Designing an antibody Fv against a DksA/TraR zinc finger protein

The target is a DksA/TraR C4-type zinc finger domain-containing protein from Verrucomicrobiota: MDASQIKALKEKVQAMLKELEAELHASAGDEAVVTLDTSIGRLSRMDAMQQQQMALELKRRKEQYRLRLENALKRIDQGTYGRCGRCKGLITAERLEIQPDAVLCVRCAAPKYR

The starting antibody Fv is: VH: QVQLQESGPGLVKPSETLSLTCTVSGFSHYLQDIHWVRQAPGKGLEWLGVINLDGLTAYNTPFTSRLTISVDTSKNQFSLKLSSVTAADTAVYYCARAFFSYFDHWGQGTLVTVSS VL: EIVLTQSPDFQSVTPKEKVTITCRASQSLKTPVHWYQQKPDQSPKLLIKHNSELVSGIPSRFSGSGSGTDFTLTINSLEAEDAATYYCQQSENFRFTFGQGTKLEIK

Predicted starting complex, target first:
Amino acid sequence: MDASQIKALKEKVQAMLKELEAELHASAGDEAVVTLDTSIGRLSRMDAMQQQQMALELKRRKEQYRLRLENALKRIDQGTYGRCGRCKGLITAERLEIQPDAVLCVRCAAPKYR
Amino acid sequence: QVQLQESGPGLVKPSETLSLTCTVSGFSHYLQDIHWVRQAPGKGLEWLGVINLDGLTAYNTPFTSRLTISVDTSKNQFSLKLSSVTAADTAVYYCARAFFSYFDHWGQGTLVTVSS
Amino acid sequence: EIVLTQSPDFQSVTPKEKVTITCRASQSLKTPVHWYQQKPDQSPKLLIKHNSELVSGIPSRFSGSGSGTDFTLTINSLEAEDAATYYCQQSENFRFTFGQGTKLEIK
């Protein structure tokens, strides 16, 4: 990738981090407690617990994604952005445009998982 | 560039199961929470439920007994099944991607009519 | 269940006027409200996120404000292309609900 492509991707990652920080702040109450209440039927209580499980998993994914984007910025600053962590080959600009946090090329990222 | 496309039969008979597929491209697996939202003719938007990549679901309360949302991660396809449909289930059905709390990408929608 | 009640349900407006749409939640929200525009036979389009943050590519005549129970979408100097139905949406406790909608028409 040339310097202008890297600059554009850096600005994109910075904008995504700003957006993600806003979502982390906004969702601070989403994992709020599901209490067992005798007035709530068993089916409604199971639905509420499923929602809490989804909210907690979403929070984990937001935090993990933040760490991956911060790592992408670090790799840009270090001059290693766009190198596959496994084969050391190039990660295509097209892949990085879709997934700026990618650390593996398509070939190395696609074992049994997609 | 995120793209979502709904597909499925436009006509379903009462008491049968409505079945739709949403094909998604252009976003990372970390943000593949897919929601289903419907809109009856002349009415507002109604949230049905959500699924994440791991298959965890949450359904709107009125639909918990009739609604199943599933995912095939190998095809980036998300499915909706709504059983025991009536005329009240006639609507445009959307799939949408949420960036956590808001819907930033929507499919074109597909009209499903429930009629004998 | 959190109910979002919009006001007005319908408004006929003159171009260049200021339009205010309100969204009232049935209980105080700790999470933000988002706003969508929907034109006939089209999918909804996100306008405002996190109460007041304008989405990239949306004209600056749109703005949002509010917290707690009362939220507002404002269109400063309405244009003919703004004729549409507008929805507010919340996601507290991972339960997504929309307001009933506000239809704007041009006089």

The site is mostly helical. Target Glu19 and Glu23 form an acidic patch, Met54 and Leu58 offer a hydrophobic surface, and Arg61, Tyr65 and Arg68 meet the first VH loop. Numbering runs sequentially along each chain. All structures here are computed rather than measured, as is every verdict on binding. Each variant is compared with the parent, the best design so far.

What happens with VH H29Q and Y30Q plus VL N93H and F94W? Predicted binding is about the same, and the parent stays. VL His93 gains hydrogen bonding to target Asp30, while VL Trp94 covers target Met54 and Leu58 as phenylalanine did. VH Gln30 hydrogen-bonds to target Arg68 but gives up the tyrosine's broad packing, so gains and losses may cancel.

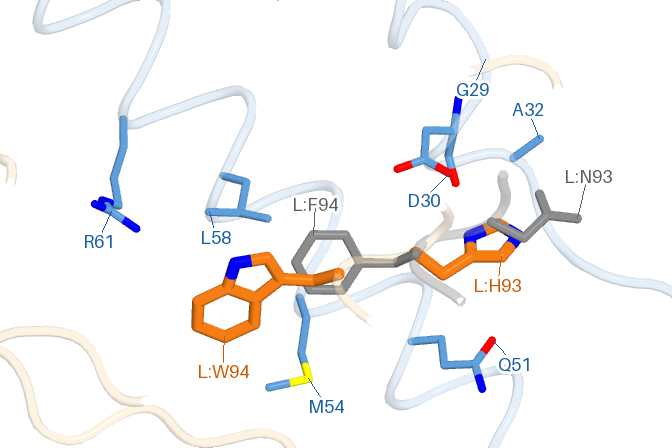
VL F94W and N93H beside target Asp30, Gln51, Met54 and Leu58, with old side chains gray, new ones orange and target residues blue. Each close-up shows one of several predicted models, with close polar atoms joined by dashes; the text counts only contacts that most of the models share.

How do VL K30R and F94M fare? They bring a predicted gain and are carried forward. Where lysine only brushed target Ala26, VL Arg30 forms a salt bridge with target Asp30 and a hydrogen bond to the Ala28 backbone. Flexible VL Met94 keeps target Met54 and Leu58 and adds Ala55. Either replacement could be responsible.

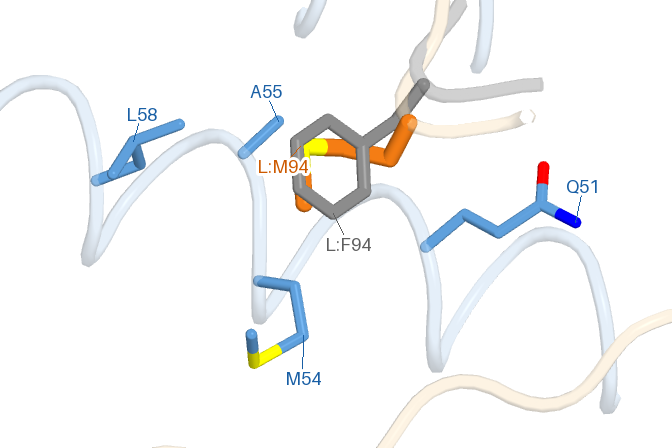
VL F94M with target Gln51, Met54, Ala55 and Leu58.

What does VH F99M do? It makes a better predicted binder, which becomes the parent. The phenylalanine lay against target Glu19, whereas the methionine has no lasting contact. The benefit may be indirect: VH Phe27 now reaches target Ile98 and Gln99, and VH His29 meets target Tyr65, although VH Phe100 leaves target Leu58 and Lys62.

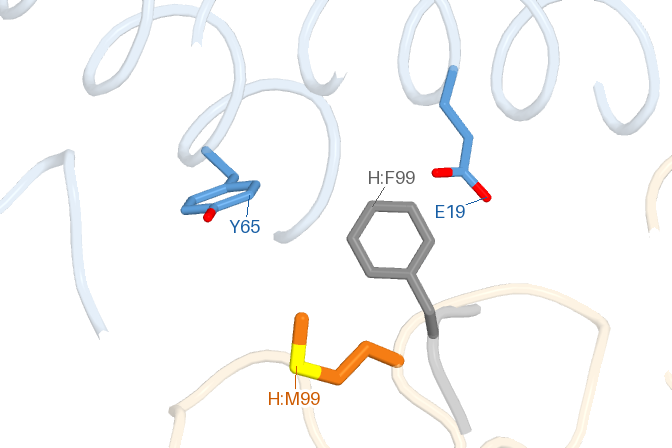
VH F99M with target Glu19 and Tyr65.

Does VL T31G make a difference? Predicted binding holds level, so the parent remains. Glycine gives up most of the threonine's packing against target Ala26, which suggests that this contact contributes little.

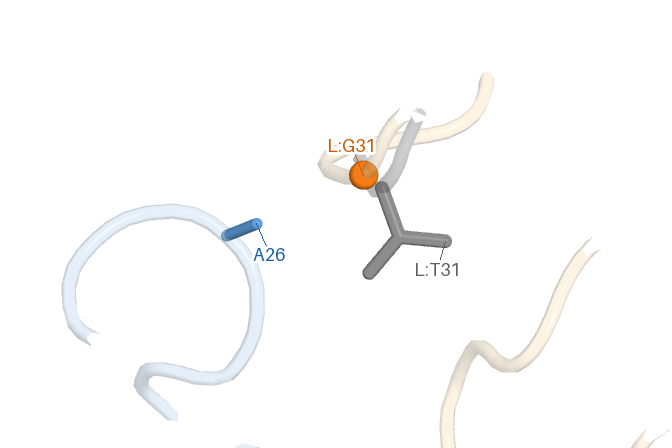
VL T31G beside target Ala26.

What about VH Q32D with L53S? The pair gives a predicted loss and is dropped. Both original residues grazed target Arg61. VH Ser53 now hydrogen-bonds to it, but VH Asp32 finds no steady partner and VH Tyr30 stops packing against it. The new bond apparently cannot repay what the pair costs.

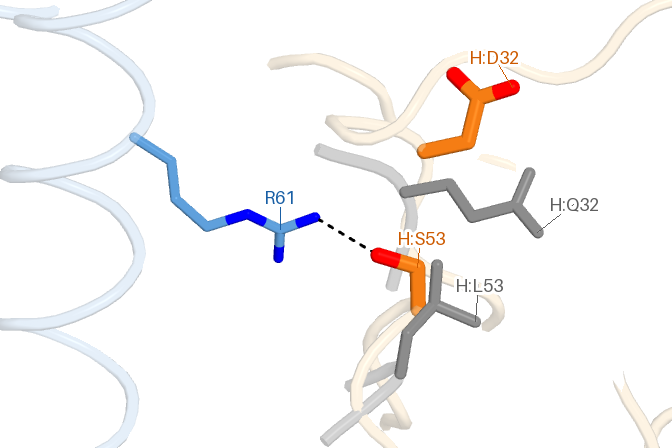
VH L53S and Q32D near target Arg61.

How does VH S28L compare? It leaves predicted binding essentially unchanged and is not adopted. Neither serine nor leucine holds a contact with the target. VH Tyr30 again loses its packing against target Arg61, so that loss alone is unlikely to explain the previous result.

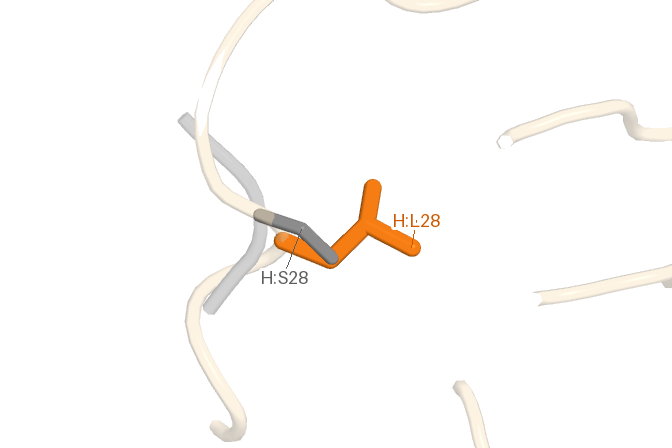
VH S28L, with no target residue close enough to draw.

What follows from VH N52W and Y102R? The predicted loss is large, and the parent stays. In the parent, VH Asn52 sits lightly against target Met54, Glu57 and Arg61, and VH Tyr102 both packs against and hydrogen-bonds to target Glu19. The variant cannot be placed reliably, so its contacts are unknown. Crowding by tryptophan and removal of the tyrosine are both plausible causes.

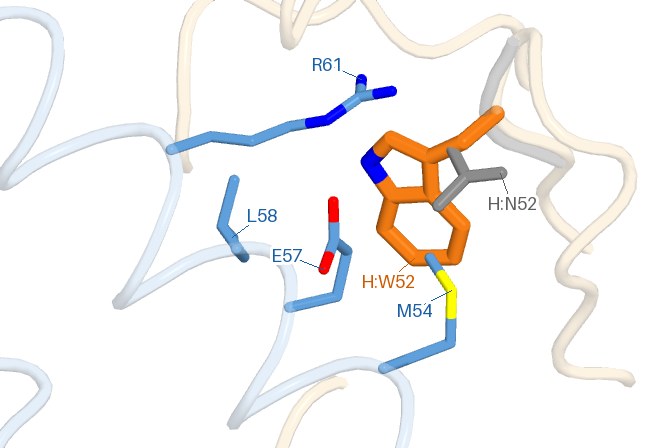
VH N52W laid onto the parent's pose, near target Met54, Glu57, Leu58 and Arg61.

How do VH N52H and Y59D fare? This variant is a poorer predicted binder and is set aside. VH His52 turns a glancing contact with target Arg61 into packing and a hydrogen bond, and VH Asp59 makes a backbone hydrogen bond to target Gln50, which tyrosine only skimmed. These added contacts do not explain the loss.

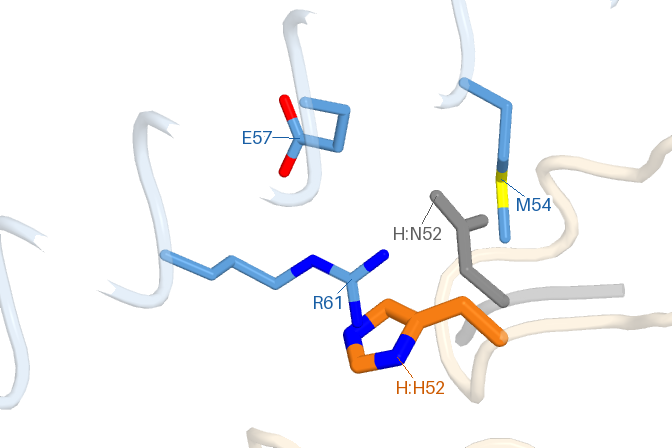
VH N52H with target Met54, Glu57 and Arg61.

What if VH S28L is combined with VL T31G, R95P and F96Y? The result is a predicted gain, and all four enter the parent. VL Pro95 keeps the arginine's light touch on target Gln51 but not on Asp47, and VL Tyr96 newly grazes target Leu58. Elsewhere, VH Ala58 settles against target Gln51 and Met54 and VH Tyr59 makes a backbone hydrogen bond to that glutamine, while VL Arg30 and Asn93 release target Asp30. Since S28L and T31G were each neutral alone, the gain may come from the other two or from the combination.

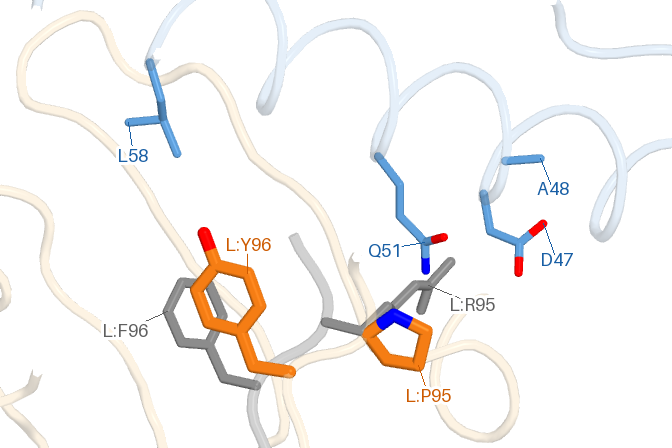
VL R95P and F96Y with target Asp47, Ala48, Gln51 and Leu58.

What does VL E53T do? No clear change in binding is predicted, and the parent is retained. Neither side chain engages the target steadily, and new packing between VH Met99 and target Tyr65 brings no evident benefit.

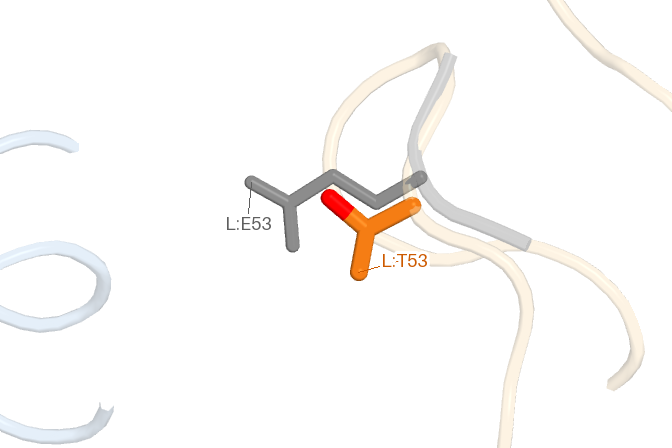
VL E53T, with no target residue near enough to show.

What comes of VH L56S and T57S with VL R30K and G31S? Together they produce a predicted loss and are discarded. VH Leu56 lay across target Gln53, Met54 and Glu57, whereas the small serine scarcely reaches Met54. Salt bridges appear from VL Lys30 to target Asp30 and from VH Asp33 to target Arg61, but do not compensate. Lost leucine packing is a likely cause, though it is not tested alone.

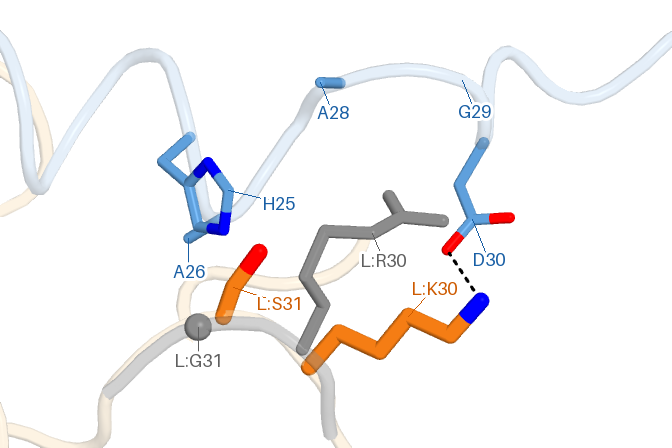
VL R30K and G31S near target His25, Ala26, Ala28 and Asp30.

Does VH D33S make a difference? It is about as good a predicted binder as the parent, which stays. The aspartate's faint contact with target Leu58 disappears, and simply removing the charge seems to offer nothing.

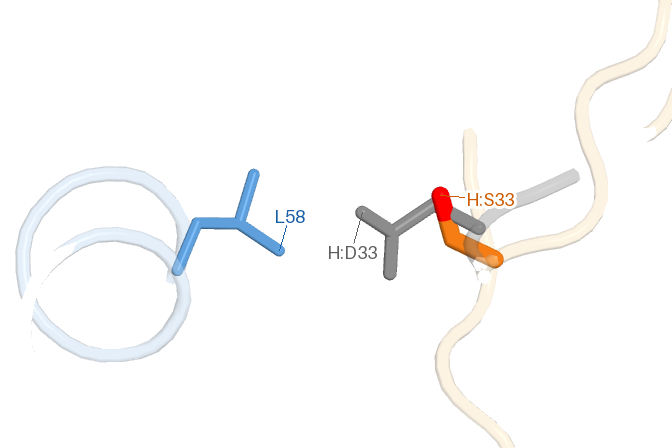
VH D33S beside target Leu58.

What about VH D33T with VL E53T? This is a better predicted binder and becomes the parent. VH Thr33 grazes target Leu58 just as aspartate did, and VL Thr53 has no steady contact, so the contacts give no explanation. Because E53T alone was neutral, D33T appears to matter, by itself or in partnership. Its methyl group, which serine lacks, may suit the nearby leucine.

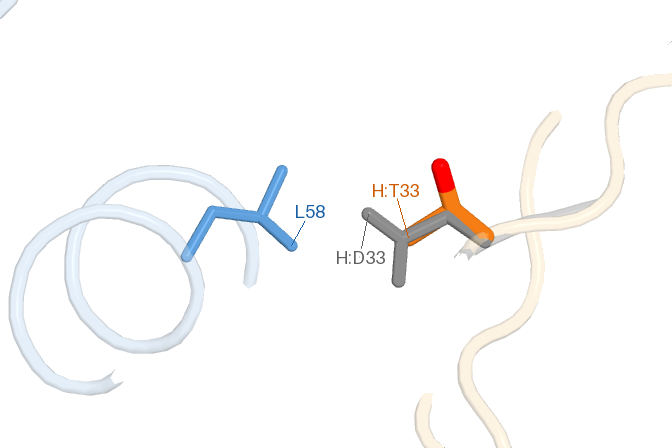
VH D33T beside target Leu58.

How do VH L56M and VL K49N compare? Predicted binding is much the same, and neither is kept. Methionine covers target Gln53, Met54 and Glu57 as leucine did, consistent with a need for hydrophobic bulk. VL Asn49 loses the lysine's salt bridge to target Glu19, which seems dispensable in this pairing.

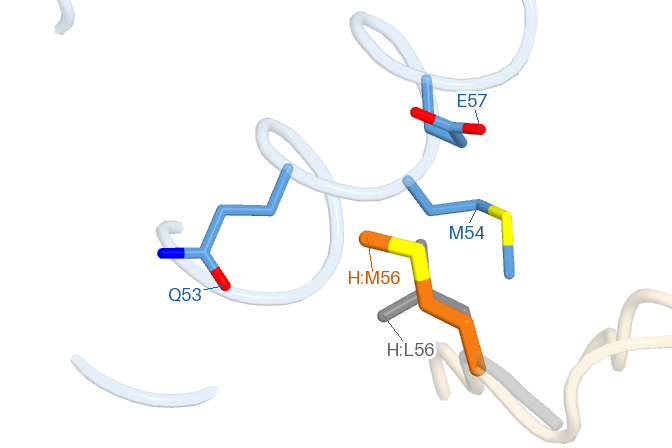
VH L56M with target Gln53, Met54 and Glu57.

What happens with VL R30E and M94F? There is neither a clear predicted gain nor a loss, so the parent stands. VL Glu30 loses most of the arginine's packing along target His25, Ala26 and Ala28. VL Phe94 keeps target Gln51 and Met54 and adds Ala55 and Leu58. The effects may offset each other, or both positions may be tolerant.

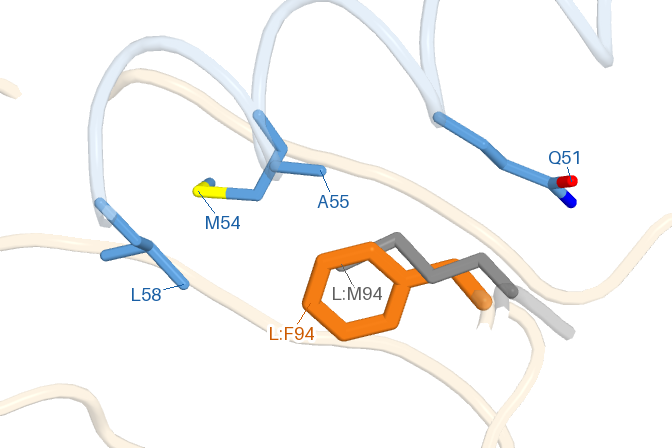
VL M94F with target Gln51, Met54, Ala55 and Leu58.

What do VH T33N, A98T and M99P do alongside VL N51T? They make a poorer predicted binder and are not kept. VH Asn33 still brushes target Leu58, and the other replaced positions have no steady contact before or after. VH His29 and Phe100 gain contacts, but VH Ser101 loses its backbone hydrogen bond to target Glu23. That bond also vanished in the previous variant without a net cost, so wider reshaping of the loop by proline, or the loss of VH Thr33, may matter more.

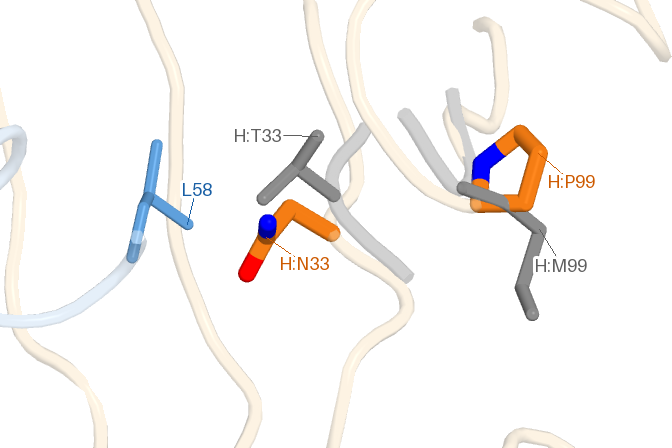
VH T33N and M99P with target Leu58.

The best design overall carries VH S28L, D33T and F99M with VL K30R, T31G, E53T, F94M, R95P and F96Y. It is a far better predicted binder than the start, and its interface is modelled with confidence.

Its sequence is: VH: QVQLQESGPGLVKPSETLSLTCTVSGFLHYLQTIHWVRQAPGKGLEWLGVINLDGLTAYNTPFTSRLTISVDTSKNQFSLKLSSVTAADTAVYYCARAMFSYFDHWGQGTLVTVSS VL: EIVLTQSPDFQSVTPKEKVTITCRASQSLRGPVHWYQQKPDQSPKLLIKHNSTLVSGIPSRFSGSGSGTDFTLTINSLEAEDAATYYCQQSENMPYTFGQGTKLEIK

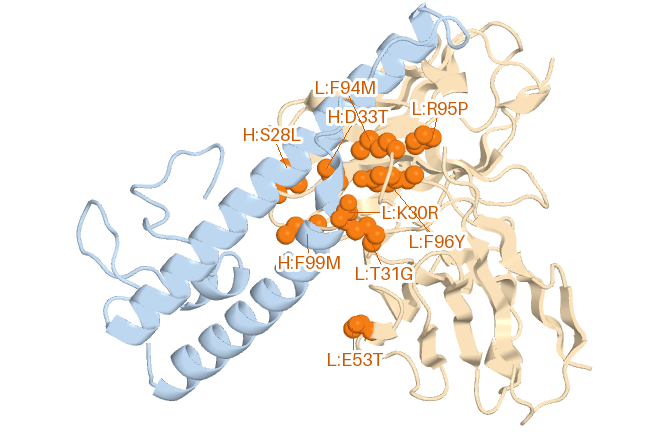
The whole final complex, with the target pale blue, the binder pale orange and side chains that differ from the start as orange spheres.

What does this target want from a binder? At target Glu19 and Glu23, the predictions favor hydrogen-bond donors, supplied by VH Ser101, VH Tyr102 and VL His50, with aromatic packing from VH Phe100. Around target Met54 they favor sizeable hydrophobic side chains: leucine or methionine at VH 56, and methionine or an aromatic ring at VL 94. VH Tyr30 and Leu31 cover target Arg61 and Tyr65, VH Asp54 pairs with target Arg61 and Lys112, and VH Phe27 extends the packing to target Ile98 and Gln99.

The predictions also favor residues with little direct contact: methionine at VH 99 and, within the combinations tried, threonine at VH 33 and proline and tyrosine at VL 95 and 96. They argue against rings at VH 52, serine at VH 53 or 56, proline at VH 99 and arginine at VH 102, though each was tried only alongside other replacements. An added hydrogen bond or salt bridge is no guarantee of a predicted gain, especially when packing is lost with it.